The target was a head decoration protein from Peptoniphilus.

Target sequence (possibly one domain of the protein): MDNLYAKVGEFKADNLINDIAITPVTKSAKIKKASALERGTILSVDAKGYYKKFNAAASGDAAEKPDCILADDVNNPDEDAFAVAYAKGMFNRKALIFDGELSAAAEEILREKGIFLKDNVEVK

Starting nanobody, numbered sequentially along the chain: QVQLQESGGGLVQAGGSLRLSCAASGRTDSIYFMGWFRKAPGKEREFVAAIFWDNGDTYYADSVKGRFAFSRDNAKNTVYLQMNSLKPEDTAVYYCVAATSLVVGYFSTKSWDYWGQGTQVTVSS

Structure prediction before any mutation:
Amino acid sequence: MDNLYAKVGEFKADNLINDIAITPVTKSAKIKKASALERGTILSVDAKGYYKKFNAAASGDAAEKPDCILADDVNNPDEDAFAVAYAKGMFNRKALIFDGELSAAAEEILREKGIFLKDNVEVK
Amino acid sequence: QVQLQESGGGLVQAGGSLRLSCAASGRTDSIYFMGWFRKAPGKEREFVAAIFWDNGDTYYADSVKGRFAFSRDNAKNTVYLQMNSLKPEDTAVYYCVAATSLVVGYFSTKSWDYWGQGTQVTVSS
């Protein structure tokens, strides 16, 4: 069991995970066919249980809630896919991918789930 | 590398139940997903079910949803497919599969890295 955290915490050059001493909690996400999503995409879930790129610009009845963060690229032109996503952890705000602007309310939804966004300090 | 061994196949009458088992050995700490595919005569291989190893989330093909239950055993490294309310159209060779990728496809056998030898399930009418 101890090696699961090392596997999940594998070094990635993209700076997505803000603090590697805090291992992210994972979940799985069903992604509809013909998706092209990058690691670090904030995902929302639709009424049928499919995960897609979070659109922070959606409003009113179309408003979306951020749910999790995609752990690896998905390119599934012909079929649905099952993907690993981070359900909890500490992440670099600037590495996240989504449509629109991330509101304070959206950040609070993520925080309540255990997803914390921080700015990395540039190291020289 | 991962080795997979299925068991529990056999002959059963329609409406009956079987439980398939799949034991995993080798580098099992690298597995993110396990699943079941089946191959019936004259048909393409068909996705049956998947389980996310870390938390046990399960996914089912529409044709088996509500009748089959995929589970992970408490001793780990073994998974089960409980097959209830079996129909003649469930007759197939069932393959246990495993993936070490963070992303797996619904139909794509290439995204599933490891395959068992298969176990025959026959449902008589």

All structures and binding effects here were predicted by computer, not measured in a lab.

With the first mutation, F107W, the complex was predicted to be more loosely bound. In the binder's CDR3, both Phe107 and Trp107 rested against target Glu79 and hydrogen-bonded to it through their backbone. The larger ring found no new partner, so it may simply have been harder to accommodate.

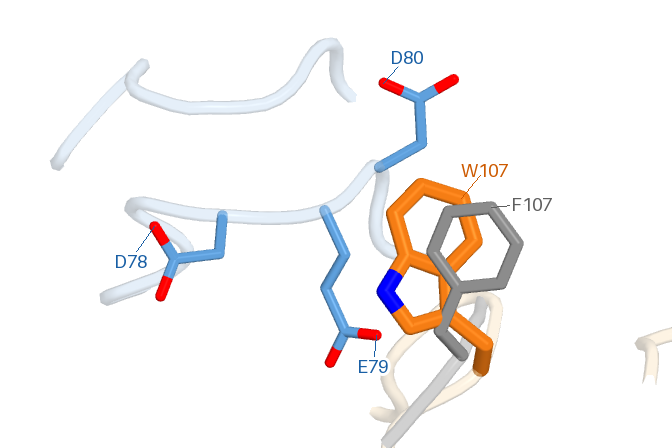
F107W near target Asp78, Glu79 and Asp80, with the old side chain gray, the new one orange and target residues blue. These views use one predicted model apiece and draw its polar contacts as dashes; the text counts only contacts that most of the models share.

When F107I was introduced instead, the prediction was tighter binding. Ile107 kept both interactions with target Glu79, although binder Tyr106 lost a backbone hydrogen bond to target Asp80. These contacts did not explain the gain, but a compact aliphatic side chain may have suited the loop better than a ring. This candidate became the baseline.

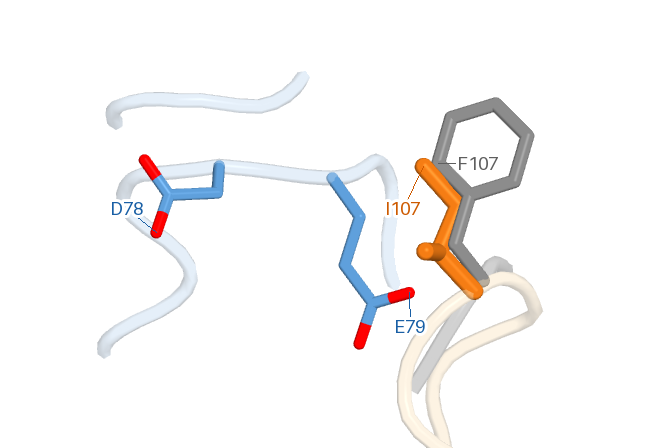
F107I beside target Asp78 and Glu79.

Placed in that baseline, I107V appeared inconsequential for predicted binding. Valine, one carbon shorter and also beta-branched, met target Glu79 in the same way, while binder Tyr59 lost touch with target Lys30. Either small branched residue seemed to serve, and Ile107 stayed.

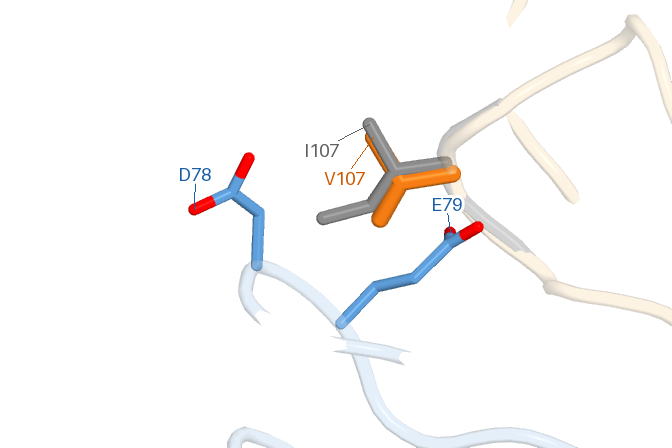
I107V with target Asp78 and Glu79.

Against the baseline, V103I likely lost on predicted binding. Binder Val103, in CDR3, sat against target Val74 and Ala83, as did isoleucine. Elsewhere, binder Tyr106 gained a hydrogen bond to target Asp80, and the Tyr59 contact with target Lys30 disappeared. Valine may already have filled this small hydrophobic site.

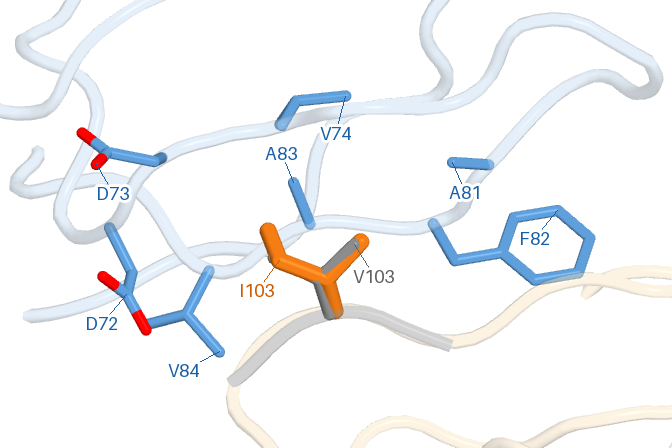
V103I among target residues including Val74 and Ala83.

The next mutation was F52D, and the binder's modelled hold became far looser. Phe52, in CDR2, had covered target Thr26, Lys27, Ser28 and Val84. With aspartate, the binder could not be placed reliably, so there were no new contacts to interpret. Replacing a broad nonpolar ring with a short charged group probably removed an anchor.

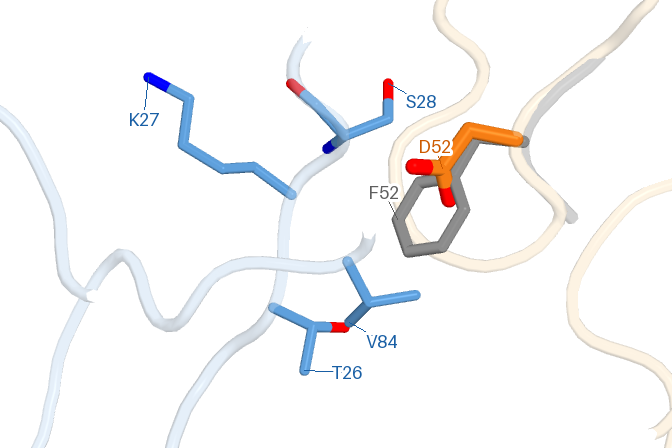
F52D laid onto the earlier design's pose, with target Thr26, Lys27, Ser28 and Val84.

With W53Y, the modelled complex seemed about as tightly bound as before. Binder Trp53 had no consistent contact with the target, and tyrosine only grazed target Lys7. Though next to Phe52, this position appeared to contribute little directly, and tryptophan was retained.

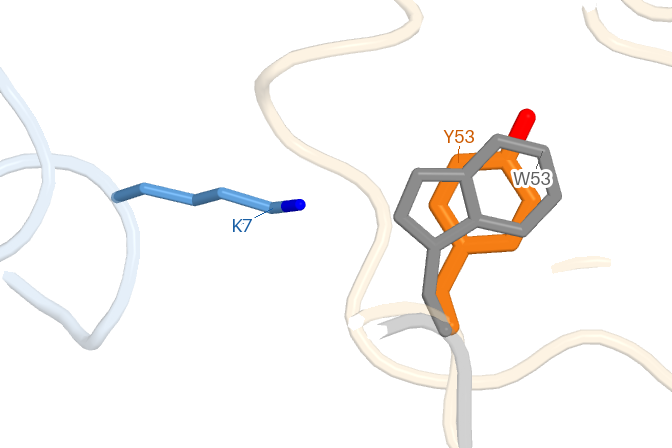
W53Y near target Lys7.

Introducing Y32I gave looser predicted binding. In the baseline, CDR1 residue Tyr32 lay against target Lys7, Val8 and Val84 and hydrogen-bonded to the backbone of the first two. Isoleucine, lacking both the reach and the hydroxyl, just brushed Val84, which plausibly explained the loss. Binder Leu102 picked up target Ala71, while binder Phe33 lost target Ser28.

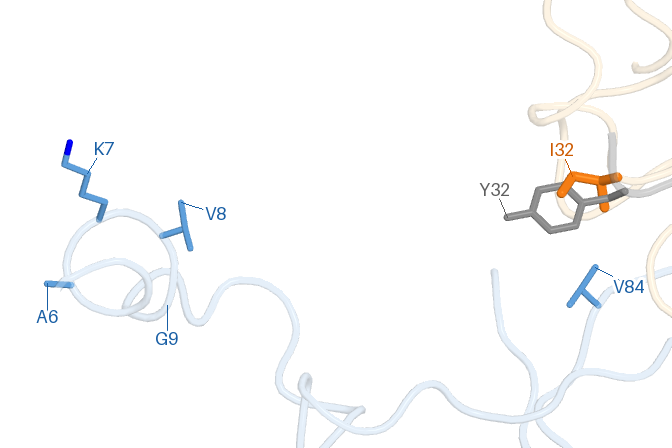
Y32I with nearby target residues, including Lys7, Val8 and Val84.

In the baseline, G105K appeared favorable to predicted binding. Gly105 in CDR3 had hardly reached target Glu79 and Asp80, whereas lysine lay along target Asn76 and Glu79. Its long chain offered more surface, and its positive charge probably suited this acidic loop, though no salt bridge was seen.

Nearby, binder Tyr106 gained contact with target Lys30 and Ala81 but lost its backbone hydrogen bond to Glu79. Binder Phe33 and Val104 lost their packing against target Ala83 and Phe82, respectively. This candidate, carrying F107I and G105K, became the baseline.

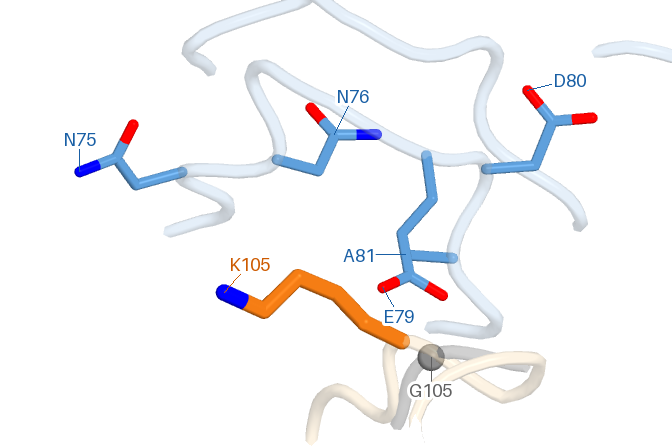
G105K beside target residues including Asn76, Glu79 and Asp80.

Against this baseline, S108V likely tied on predicted binding. Binder Ser108 had hydrogen-bonded to target Glu79 through its backbone, while valine leaned against that residue instead. Binder Ile107 made the same switch, and the Phe33 and Val104 contacts just lost returned. Added packing may have offset the missing hydrogen bonds. Serine stayed.

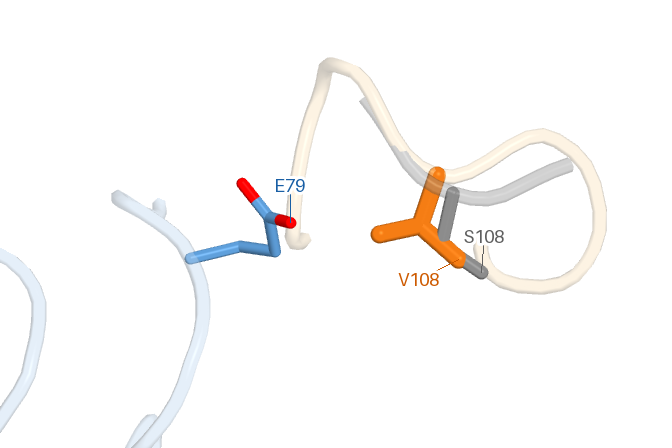
S108V next to target Glu79.

Next came Y59V, which left the modelled hold neither clearly tighter nor looser. Tyr59 in CDR2 had touched target Ser28 and Phe82 and hydrogen-bonded to Ser28, and valine kept only Phe82. Among other shifts, binder Phe47 lost Phe82 as binder Phe52 gained it, and binder Asp57 settled against Ser28. Those neighbors may have compensated, but the mutation was not kept.

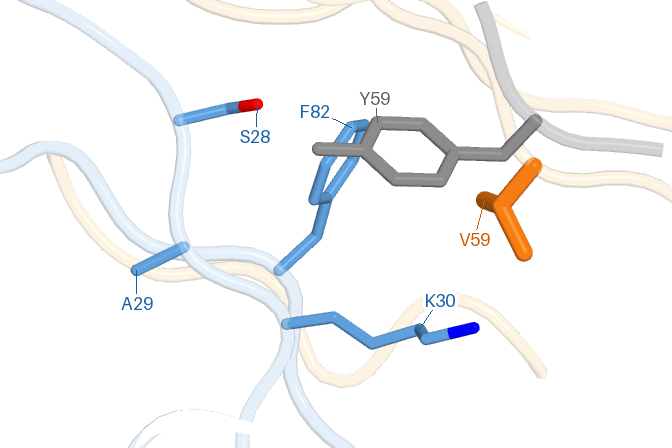
Y59V with target Ser28, Ala29, Lys30 and Phe82.

With A99S, the predicted complex seemed just as tightly bound. Neither alanine nor serine at this CDR3 position made steady contact with the target, so the added hydroxyl had no evident partner there. Binder Phe33 and Val104 again recovered target Ala83 and Phe82 without clear benefit, and the baseline stood.

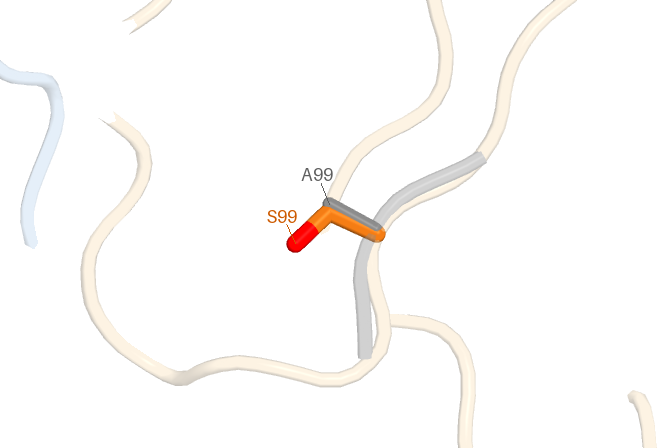
A99S, with no target residue close enough to draw.

When V103F was introduced, the prediction was looser binding. Phenylalanine kept the binder's contacts with target Val74 and Ala83 and also reached target Asn75, and the same Phe33 and Val104 contacts reappeared. More contact did not help. Taken with V103I, this suggested a site with little room for anything larger than valine.

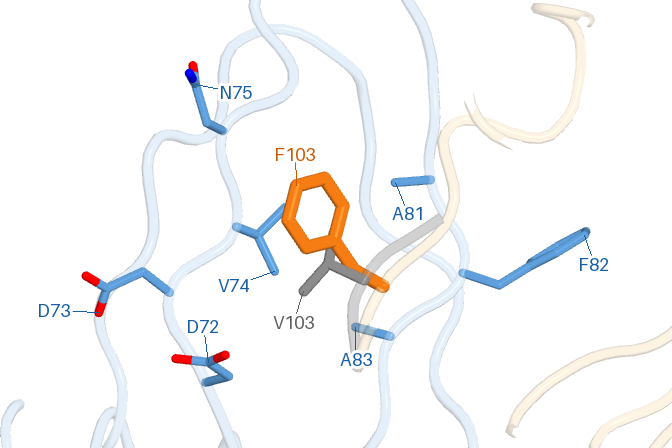
V103F among target residues including Val74, Asn75 and Ala83.

It seemed that D54G was inconsequential for predicted binding. Asp54 in CDR2 had rested against target Lys7, formed a salt bridge with it and hydrogen-bonded to target Thr26. Glycine lost all of this, and binder Tyr32 also slipped off Lys7. Such polar interactions can be worth little when water competes for the same groups, which may have applied here. Asp54 remained.

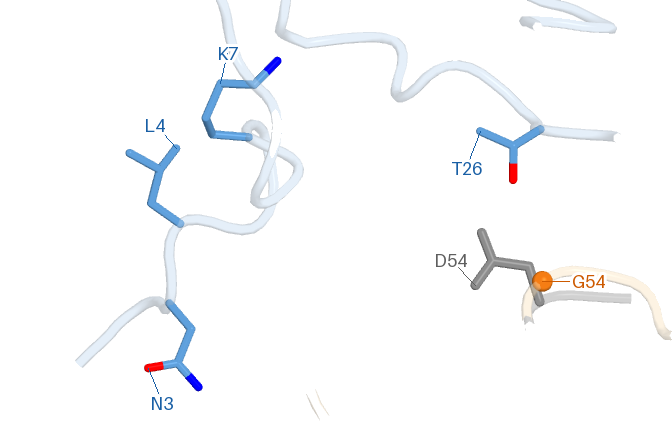
D54G with target Asn3, Leu4, Lys7 and Thr26.

Against the baseline, F52N lost by a wide margin on predicted binding. Asparagine touched and hydrogen-bonded to target Ser28 but gave up Thr26, Lys27 and Val84. Binder Phe47 also lost target Phe82, and binder Asp57 lost its hydrogen bond to Ser28. Since this residue was neutral, charge alone was unlikely to explain the F52D result. The missing ring was the common factor.

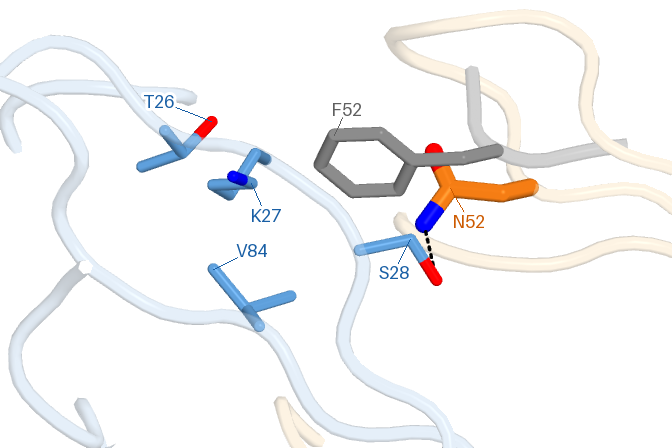
F52N facing target Thr26, Lys27, Ser28 and Val84.

The following mutation, D29A, left the modelled hold about the same. Asp29 in CDR1 had only skimmed target Asn3 and Lys7, and alanine made no lasting contact. Binder Tyr32 again lost its packing against Lys7. This peripheral charge seemed dispensable, but removing it brought no clear gain, so the baseline was unchanged.

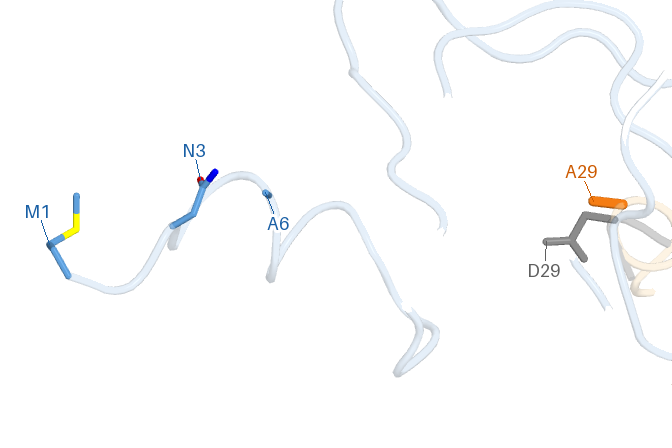
D29A near target Met1, Asn3 and Ala6.

With F52Y, the complex seemed about as tightly bound in the prediction. Tyrosine preserved the binder's coverage of target Thr26, Lys27, Ser28 and Val84 and added a hydrogen bond to Thr26. That supported the idea that the aromatic ring was what mattered. The hydroxyl offered no clear advantage, and Phe52 stayed.

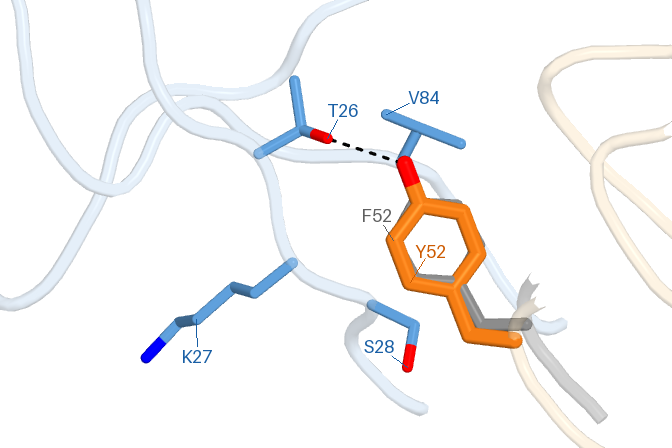
F52Y against target Thr26, Lys27, Ser28 and Val84.

Introducing K105N gave looser predicted binding. Asparagine still touched target Glu79 but no longer reached target Asn76. Binder Phe33 and Ile107 gained packing against target Ala83 and Glu79, respectively, while binder Tyr32 lost Lys7. Like glycine, asparagine lacked lysine's length and charge, and either could have mattered. Lys105 was retained.

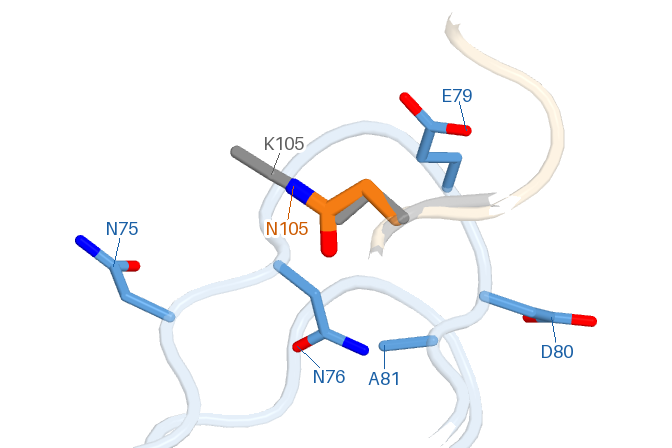
K105N beside target residues including Asn76, Glu79 and Asp80.

Placed in the baseline, D54N appeared to make little difference to predicted binding. The binder's salt bridge to target Lys7 became a hydrogen bond, while the packing against Lys7 and the hydrogen bond to target Thr26 survived. As with glycine, losing the negative charge seemed to cost little, and the mutation was not carried forward.

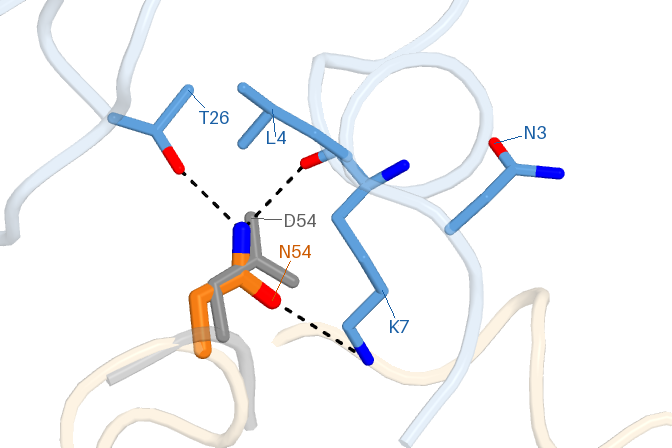
D54N with target Asn3, Leu4, Lys7 and Thr26.

The best design overall carried F107I and G105K. It was predicted to bind far better than the starting nanobody, with a confidently modelled interface.

Final sequence: QVQLQESGGGLVQAGGSLRLSCAASGRTDSIYFMGWFRKAPGKEREFVAAIFWDNGDTYYADSVKGRFAFSRDNAKNTVYLQMNSLKPEDTAVYYCVAATSLVVKYISTKSWDYWGQGTQVTVSS

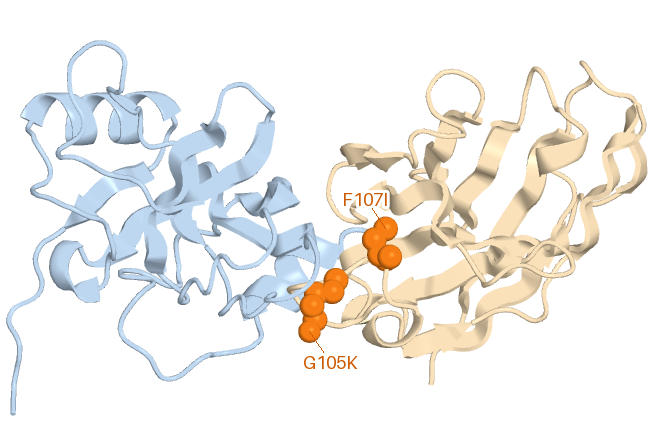
The final complex, with the target pale blue, the binder pale orange and the side chains that differ from the start as orange spheres.

For this target, the predictions favored an aromatic ring at binder position 52, either phenylalanine or tyrosine, over target Thr26, Lys27, Ser28 and Val84. They also favored tyrosine over isoleucine at binder position 32, beside target Lys7 and Val84. In CDR3, they preferred valine at 103 against target Val74 and Ala83, lysine at 105 along target Asn76 and Glu79, and isoleucine or valine at 107 beside Glu79.

Binder Leu102 and Val104 paired their backbones with target Val84 and Phe82, while binder Phe33, Phe47, Ala50 and Tyr106 gathered around Phe82. These looked central to the interface, but none was mutated, so their preferences remained untested. Binder positions 29, 53, 54, 59, 99 and 108 tolerated the substitutions tried.

The predictions argued most strongly against short polar or acidic residues at binder position 52. They also disfavored extra bulk at 103, large rings at 107, and glycine or asparagine in place of Lys105.